Scientist: What is the target, and where does the binder sit?

Colleague: It is a transposase, or possibly one domain of it. An 80-residue minibinder lays two helices across the target's strands and neighbouring loops. All the structures here are computed, and every verdict on binding is derived from them rather than measured.

Scientist: The target sequence is: MEAENYCGYQIWGHAILQQDEILQPERFAASGTITQNNKLVEASGVLGVFDTEDEAREAGLEWARAWIDNHR

The starting binder is: MSLREIFERMRENADEAMEEFIEYIEEKVLEDGETDNDDDDDDDDIIIAFIAAFEEFFYNRGGDSRFEEFKVAFFEALQS

This is the structural model for those sequences.
Amino acid sequence: MEAENYCGYQIWGHAILQQDEILQPERFAASGTITQNNKLVEASGVLGVFDTEDEAREAGLEWARAWIDNHR
Amino acid sequence: MSLREIFERMRENADEAMEEFIEYIEEKVLEDGETDNDDDDDDDDIIIAFIAAFEEFFYNRGGDSRFEEFKVAFFEALQS
């Protein structure tokens, strides 16, 4: 698990498996994390729920990039 | 600062759910990385280890919004 470096920040996209019932499809909650100088800058909260791990992680990363672009 | 010191700080005000999280992270992190990487040489390694264990802990717990709460608690302990 490696951080992406974006405009001097470190960012992560997270996919958190959700499986409330045995027979339901696997889905993933998305969230992002932004740090700078080993300090938390912003945590996104739950951004949405996606069908694949990759989609959820990308959503977190896209949120982080957008946040940085708007708050630099 | 070491992960042990960070977890000690997190435990000072932890409820039962937070304590379960801390215990999981301790077991996961210590399982493979109890050697020299526990030193204060690289804070990036500490954050990476936490992120990996954090994701795994919540992987099968339904995506509760509490994962954001626990994420914030870790960074507050790290920054103190």
């Amino acid at each position: 698990m490696e951080a992406e470096n974006y405009c001097g920040y470190q960012i992560w996209g997270h996919a958190i498996l959700q499986q409330d019932e045995i027979l339901q499809p696997e889905r993933f909650a998305a969230s992002g994390t932004i740090t700078q100088n080993n300090k938390l800058v912003e945590a996104s909260g739950v951004l949405g729920v996606f069908d694949t791990e990759d989609e959820a992680r990308e959503a977190g990363l896209e949120w982080a990039r957008a946040w940085i672009d708007n708050h630099r | 600062m070491s992960l042990r010191e960070i977890f000690e700080r997190m435990r000072e005000n932890a409820d039962e759910a937070m304590e379960e999280f801390i215990e999981y992270i301790e077991e996961k992190v210590l399982e493979d990385g109890e050697t020299d990487n526990d030193d204060d040489d690289d804070d990036d390694d500490i954050i990476i280890a936490f992120i990996a264990a954090f994701e795994e802990f919540f992987y099968n717990r339904g995506g509760d919004s509490r994962f954001e709460e626990f994420k914030v608690a870790f960074f507050e302990a790290l920054q103190s």

Each mutant is built on the running best and compared with it. The residues we mutate are the binder's, and those they touch are the target's.

Take glycine 63 to glutamine with phenylalanine 75 to isoleucine. Gly63, in a loop, grazes Leu17 and Gln18, while Phe75, in helix 4, rests on Thr35 and Leu40. Might this mutant be expected to bind more poorly?

Colleague: Yes, much poorer binding is expected, and the binder finds no reliable placement. Losing the broad aromatic ring could be responsible, but the two mutations can't be separated.

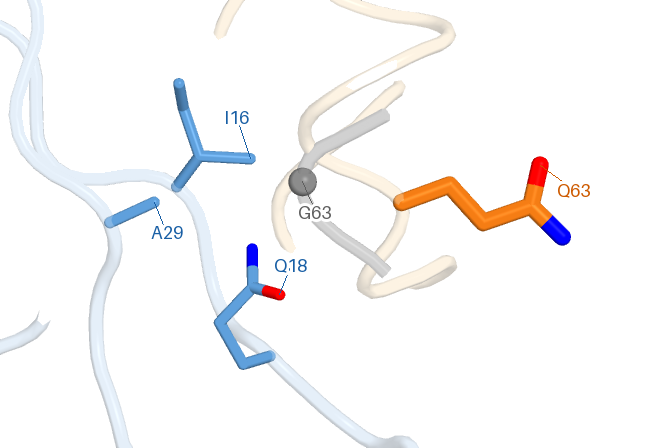
Binder glycine 63 to glutamine near target Ile16, Gln18 and Ala29, with old side chains gray, new ones orange and target residues blue. Here and below, any dashes link polar atoms that lie close in one sampled model; some don't hold up in repeat predictions, and the text doesn't count them.

Scientist: Consider aspartate 43 to histidine, lysine 71 to threonine and glutamine 79 to alanine. Asp43 touches Asn38, Lys71 hydrogen-bonds to Ser31, Gly32 and Thr33, and Gln79 lies against Lys39. Would predicted binding be weaker or stronger?

Colleague: Weaker, most likely. Again the docking is uncertain, so with three contacting residues changed, the cause stays open.

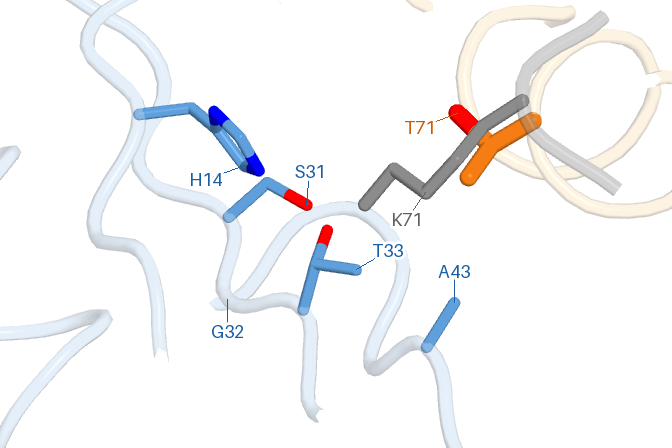
Binder lysine 71 to threonine, with target Ser31, Gly32 and Thr33.

Scientist: In helix 3, Ile48 brushes the target's Met1. Glu55 touches Met1, hydrogen-bonds to His14 and forms a salt bridge with Arg57. Say whether isoleucine 48 to leucine with glutamate 55 to arginine raises predicted binding.

Colleague: It doesn't; it lowers it sharply, leaving no dependable pose. The charge reversal is the likelier culprit, since it would set one arginine against another.

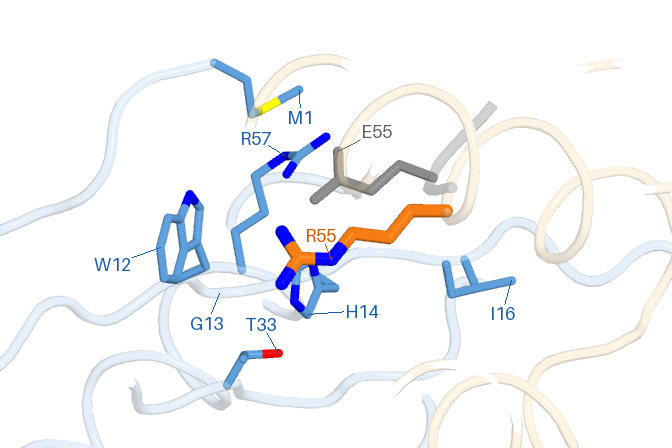
Binder glutamate 55 to arginine, overlaid on the earlier pose, near target His14 and Arg57.

Scientist: The binder's own Met1 has no lasting contact, and Tyr59 leans on Phe28. Say whether methionine 1 to serine with tyrosine 59 to serine hurts or helps in the model.

Colleague: It helps, and this becomes the running best. Ser1 stays free, while Ser59 sits against Leu17 and hydrogen-bonds to its backbone. A small polar side chain may let the helix approach that strand, as Glu55 now reaches Ile16 too.

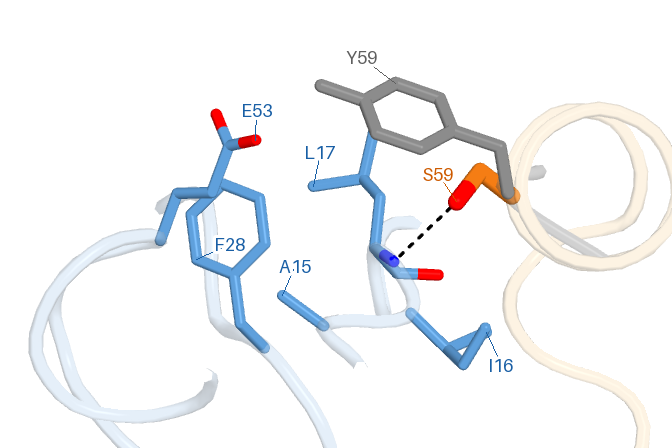
Binder tyrosine 59 to serine, with target Leu17 and Phe28.

Scientist: Now take aspartate 44 to glutamate, isoleucine 48 to glutamate and isoleucine 51 to methionine. Asp44 hydrogen-bonds to Asn38, Ile48 skims Met1, and Ile51 contacts Met1, Trp12 and His14. Should we expect poorer binding?

Colleague: No; it should bind better, and all three carry forward. Glu44 only grazes Asn38, but Glu48 lies along Met1 and Glu2 and makes a backbone hydrogen bond with Met1. Flexible Met51 extends its reach to Thr33. The added packing may outweigh the like charges of Glu48 and Glu2.

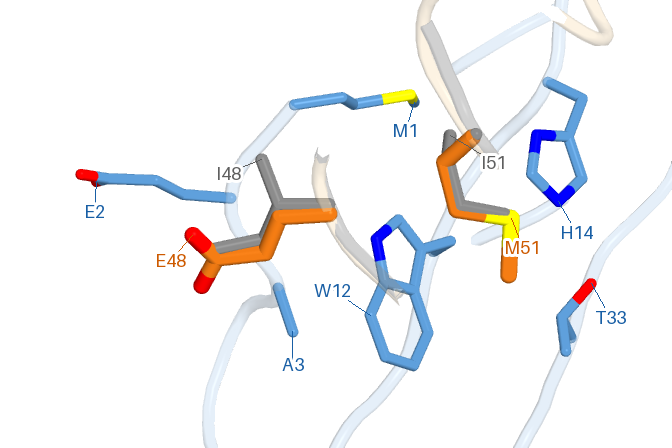
Binder isoleucine 51 to methionine and isoleucine 48 to glutamate, with target Met1, Glu2, Trp12 and Thr33.

Scientist: Val72 lightly touches Leu40 and Ala43. Would valine 72 to lysine make predicted binding weaker or stronger?

Colleague: Probably neither; it is roughly equal, so valine stays. Lysine rests on Leu40, but Glu48 loses its backbone bond, perhaps offsetting any gain.

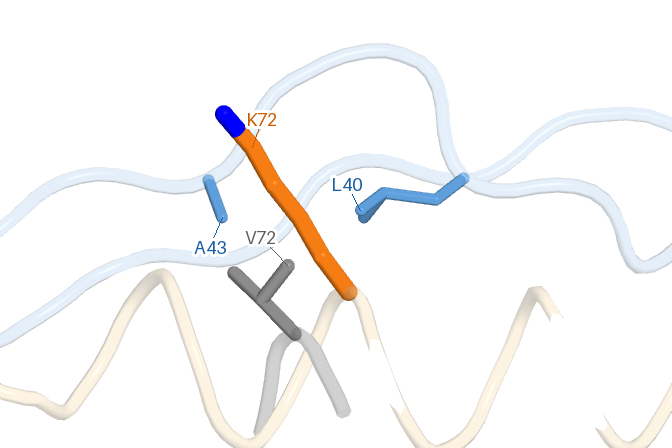
Binder valine 72 to lysine, with target Leu40 and Ala43.

Scientist: Leu30, in helix 2, has no stable contact, and Lys71 hydrogen-bonds to Ser31, Gly32 and Thr33. Do leucine 30 to arginine and lysine 71 to valine raise predicted binding?

Colleague: They do, and both are kept. Arg30 remains off the interface, and Val71 only skims Thr33 and Leu40. Meanwhile Phe67 gains His14, and Gln79 bonds to the backbone of Asn38. Burying lysine's charge may have cost more than its hydrogen bonds repaid, though Arg30 could contribute indirectly.

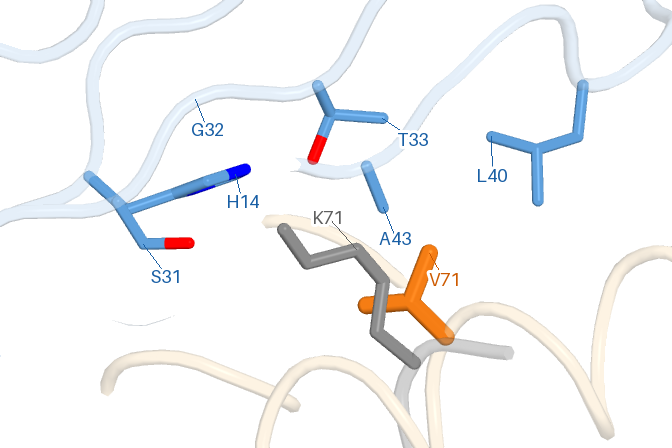
Binder lysine 71 to valine, with target Ser31, Thr33 and Leu40.

Scientist: Val71 has those light contacts, and Leu78 just reaches Asn38. Does valine 71 to alanine with leucine 78 to tryptophan hurt or help the prediction?

Colleague: It hurts badly. Ala71 falls out of contact, Trp78 adds little at Asn38, and Glu48 leaves Met1. Either the shrinkage or the added bulk could unsettle the helices.

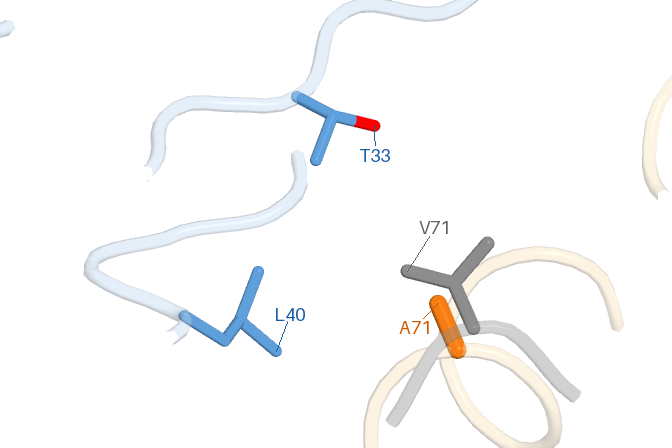
Binder valine 71 to alanine, with target Thr33 and Leu40.

Scientist: Try glutamate 44 to aspartate, phenylalanine 67 to tyrosine and phenylalanine 75 to leucine. Glu44 brushes Asn38, Phe67 covers His14 and Ile16, and Phe75 covers Thr35 and Leu40. Might binding be predicted to fall?

Colleague: Yes, a large fall is expected, despite new hydrogen bonds from Asp44 to Asn38 and from Tyr67 to Ser31 and the Gly45 and Val46 backbone. Tyr67 leaves His14, and Leu75 loses Thr35. The polar gains apparently don't replace that packing.

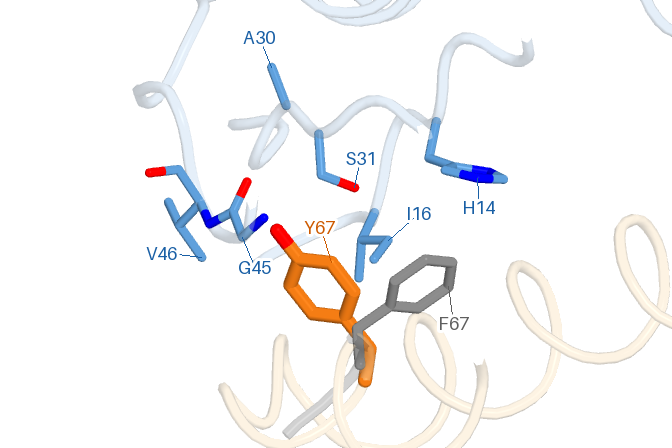
Binder phenylalanine 67 to tyrosine, with target His14, Ile16, Ser31 and Val46.

Scientist: Asp43 sits against Asn38, and Glu48 against Met1 and Glu2. With aspartate 43 to tyrosine and glutamate 48 to tryptophan, would modelled binding be weaker or stronger?

Colleague: Weaker, most likely. Tyr43 keeps Asn38, while Trp48 spreads over Met1, Ala3 and Trp12 but no longer makes the backbone bond. Contacts grow elsewhere, so they don't readily explain the decline.

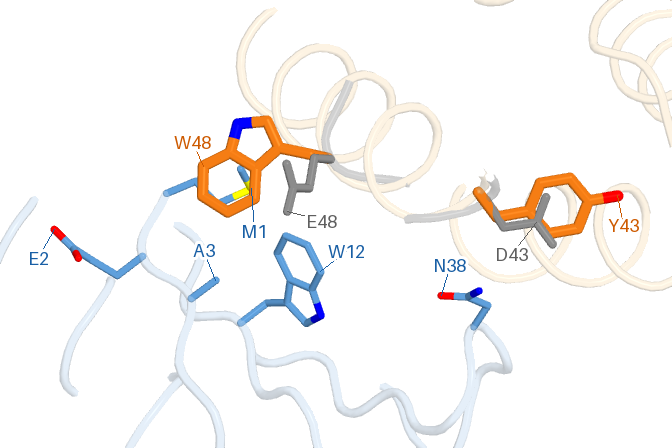
Binder glutamate 48 to tryptophan and aspartate 43 to tyrosine, with target Met1, Trp12 and Asn38.

Scientist: Phe75 lies on Thr35 and Leu40, and Leu78 grazes Asn38. Say whether phenylalanine 75 to isoleucine with leucine 78 to phenylalanine raises predicted binding.

Colleague: It doesn't; it lowers it greatly. Phe78 settles on Asn38, but Ile75 trades Thr35 for Lys39, and Gln79 loses its hydrogen bond. A ring one turn along seems no substitute for the ring at 75.

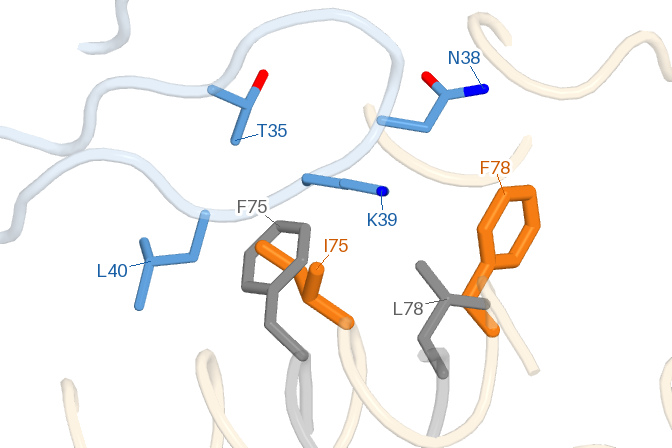
Binder phenylalanine 75 to isoleucine and leucine 78 to phenylalanine, with target Thr35, Asn38 and Leu40.

Scientist: Met51 contacts Met1, Trp12 and Thr33, and Glu55 pairs with His14 and Arg57. Should methionine 51 to phenylalanine with glutamate 55 to leucine hurt or help predicted binding?

Colleague: It should hurt, by a lot. Phe51 swaps Met1 for His14. Leu55 still touches Met1 and His14 but can make neither the hydrogen bond nor the salt bridge, which plausibly explains much of the loss.

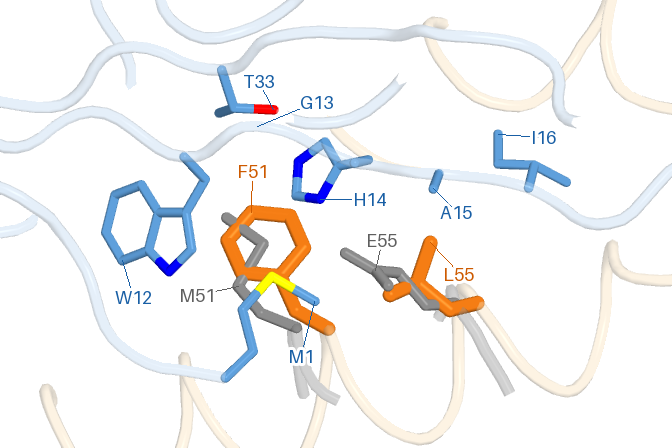
Binder glutamate 55 to leucine and methionine 51 to phenylalanine, with target Met1, Trp12 and His14.

Scientist: Glu44 is just touching Asn38, and Phe67 rests on His14 and Ile16. Might glutamate 44 to glutamine with phenylalanine 67 to tyrosine be expected to bind more poorly?

Colleague: Yes, poorer binding is expected. Gln44 hydrogen-bonds to Gln10, and Tyr67 again leaves His14 for Ser31, Gly45 and Val46. The hydroxyl may displace the ring, although both tyrosine mutants also change position 44.

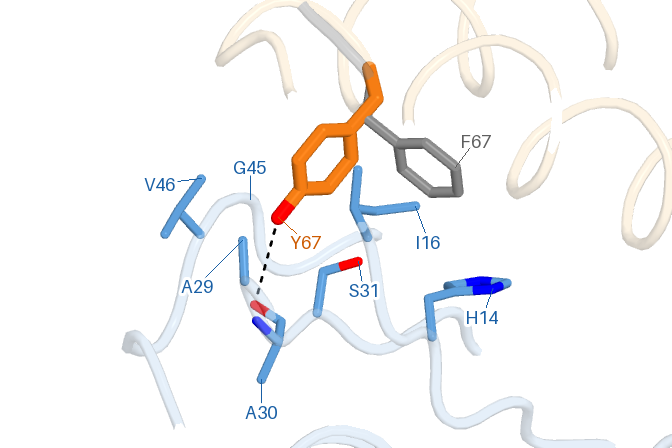
Binder phenylalanine 67 to tyrosine, with target His14, Ile16, Gly45 and Val46.

Scientist: What about glutamate 55 to glutamine alone, at the residue that engages Met1, His14 and Arg57? Would predicted binding be weaker or stronger?

Colleague: Weaker, most likely. Gln55 keeps Met1 and bonds to the backbone of Gly13, but loses His14 and Arg57, and Ser59 lets go of Leu17. Since glutamine is almost the same shape, this points to the negative charge itself.

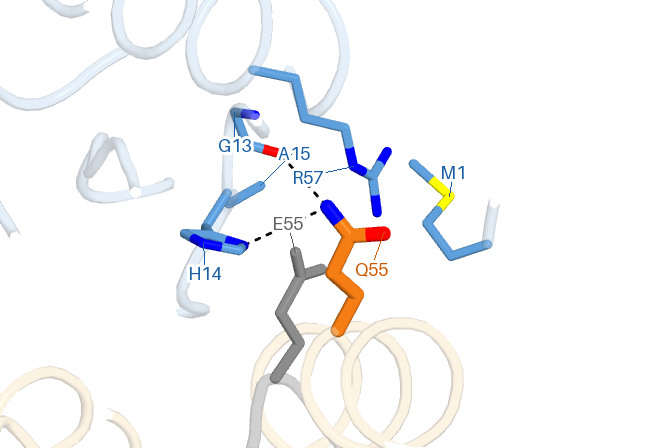
Binder glutamate 55 to glutamine, with target Gly13, His14 and Arg57.

Scientist: Ile47 nestles against Trp12 and Asn38, and Phe75 against Thr35 and Leu40. Does isoleucine 47 to tyrosine with phenylalanine 75 to serine raise predicted binding?

Colleague: No, it lowers it steeply, and the binder shifts. Tyr47 stretches to Thr35, Lys39 and Leu40, while Ser75 merely brushes Glu42 and Ala43. The tyrosine seems to occupy the vacated patch at the expense of Glu48's hold on Met1 and Glu2.

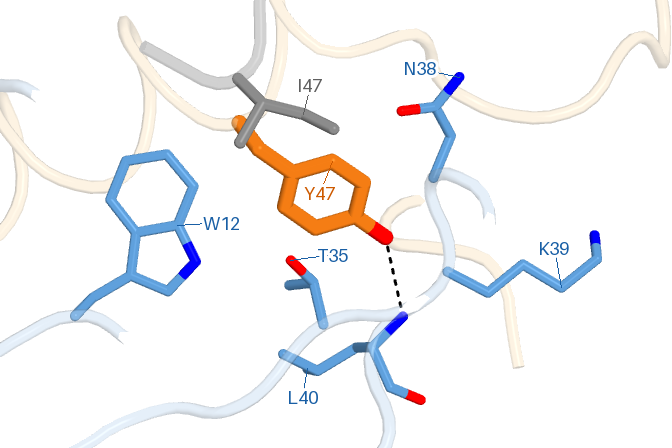
Binder isoleucine 47 to tyrosine, with target Trp12, Thr35 and Leu40.

Scientist: Take methionine 51 to phenylalanine, phenylalanine 67 to asparagine and glutamate 68 to asparagine. Met51 touches Met1, Trp12 and Thr33, Phe67 touches His14 and Ile16, and Glu68 touches Ala43. Do they hurt or help in the model?

Colleague: They hurt. Phe51 adds His14, and Asn68 bonds to the backbone of Ala43 and Gly45, but Asn67 hardly reaches Ile16 and Val46. Losing nonpolar cover on Ile16 is one possible cause, and Glu48 leaving Met1 and Glu2 is another.

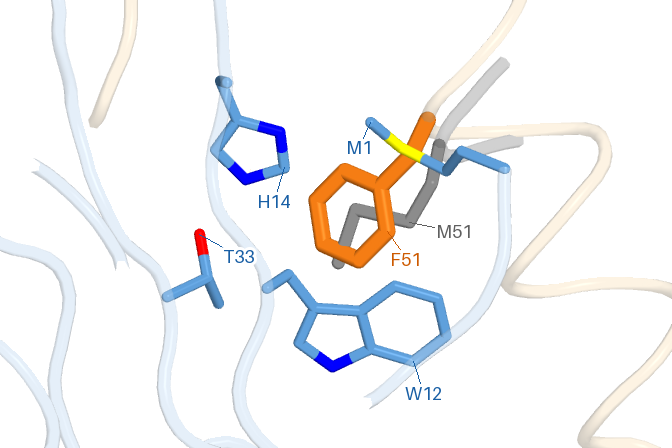
Binder methionine 51 to phenylalanine, with target Met1, Trp12, His14 and Thr33.

Scientist: Gly63 now makes a backbone hydrogen bond with Leu17. Might glycine 63 to glutamate be expected to weaken binding?

Colleague: No; it should bind better, and it becomes the running best. Glu63 only grazes Ile16, but the binder's neighbouring Asp64 now bonds to Gln18 and rests on Ala29 and Val46. Replacing glycine probably reshapes the loop. It also suggests that the earlier glutamine mutant suffered more from losing Phe75.

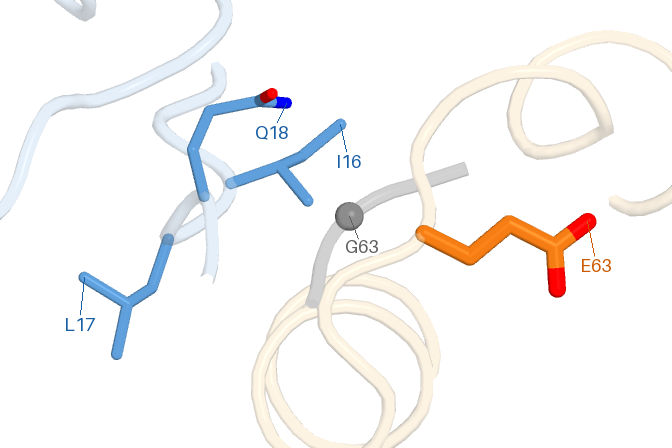
Binder glycine 63 to glutamate, with target Ile16, Leu17 and Gln18.

Scientist: Ser65, in that loop, makes no regular contact. Would serine 65 to glutamate be predicted to bind more weakly or more strongly?

Colleague: Probably neither, so serine stays. Glu65 just skims Val46, presumably too peripheral a contact to matter.

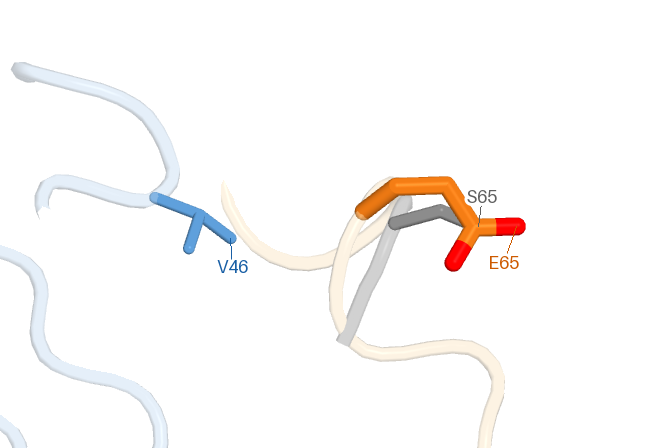
Binder serine 65 to glutamate, with target Val46.

Scientist: Arg66 has no consistent partner, while Gln79 lies on Lys39 and bonds to the backbone of Asn38. Say whether arginine 66 to glycine with glutamine 79 to asparagine raises predicted binding.

Colleague: It doesn't; it lowers it. The shorter Asn79 keeps the bond but loses Lys39. Gly66 touches nothing on the target, though it might loosen the loop.

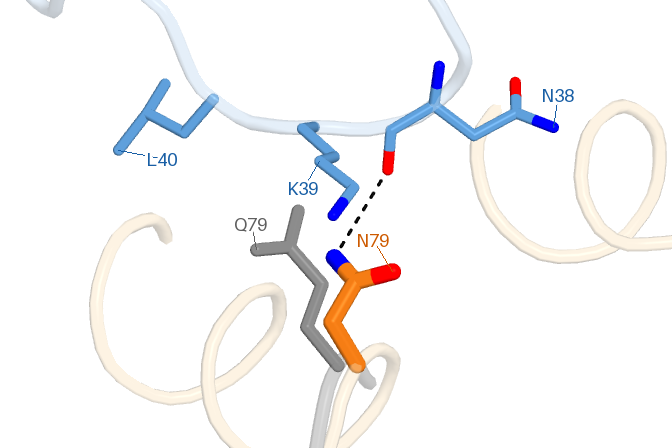
Binder glutamine 79 to asparagine, with target Asn38 and Lys39.

Scientist: Which design is best overall?

Colleague: The one that adds Glu63 to Ser1, Arg30, Glu44, Glu48, Met51, Ser59 and Val71. It has a confidently modelled interface and is predicted to bind far better than the start.

Its sequence is: SSLREIFERMRENADEAMEEFIEYIEEKVREDGETDNDDDDDDEDIIEAFMAAFEEFFSNRGEDSRFEEFVVAFFEALQS

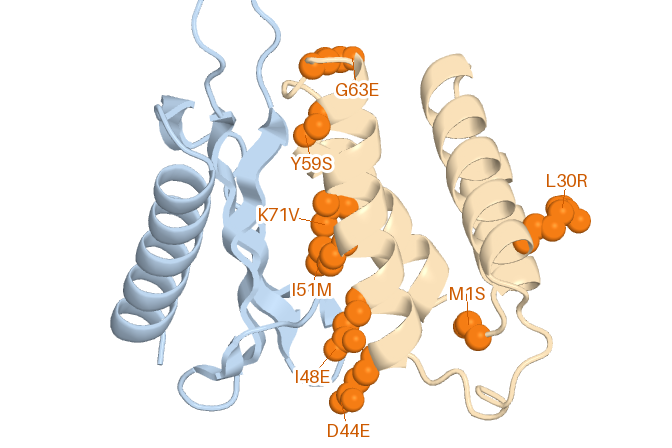
The final complex, with the target pale blue, the binder pale orange and side chains that differ from the start as orange spheres.

Scientist: So what does this target want from a binder?

Colleague: The predictions favor a negative charge at binder position 55, facing the target's His14 and Arg57. They favor phenylalanine at 67, over His14 and Ile16, and at 75, over Thr35 and Leu40, although those two were only changed alongside other mutations.

Around that core, the best model has nonpolar Ile47 and Met51 on Trp12, Glu48 along the target's first residues, a small polar Ser59 at Leu17 and a compact nonpolar Val71. Gln79 is long enough to engage both Asn38 and Lys39, and glutamate at 63 appears to bring Asp64 onto the target.

The predictions argue against removing or reversing the charge at 55 and against shrinking either ring. They also discourage adding aromatic bulk at 43, 47, 48, 51 or 78, or trading established packing for extra hydrogen bonds, though that evidence comes from combined mutations.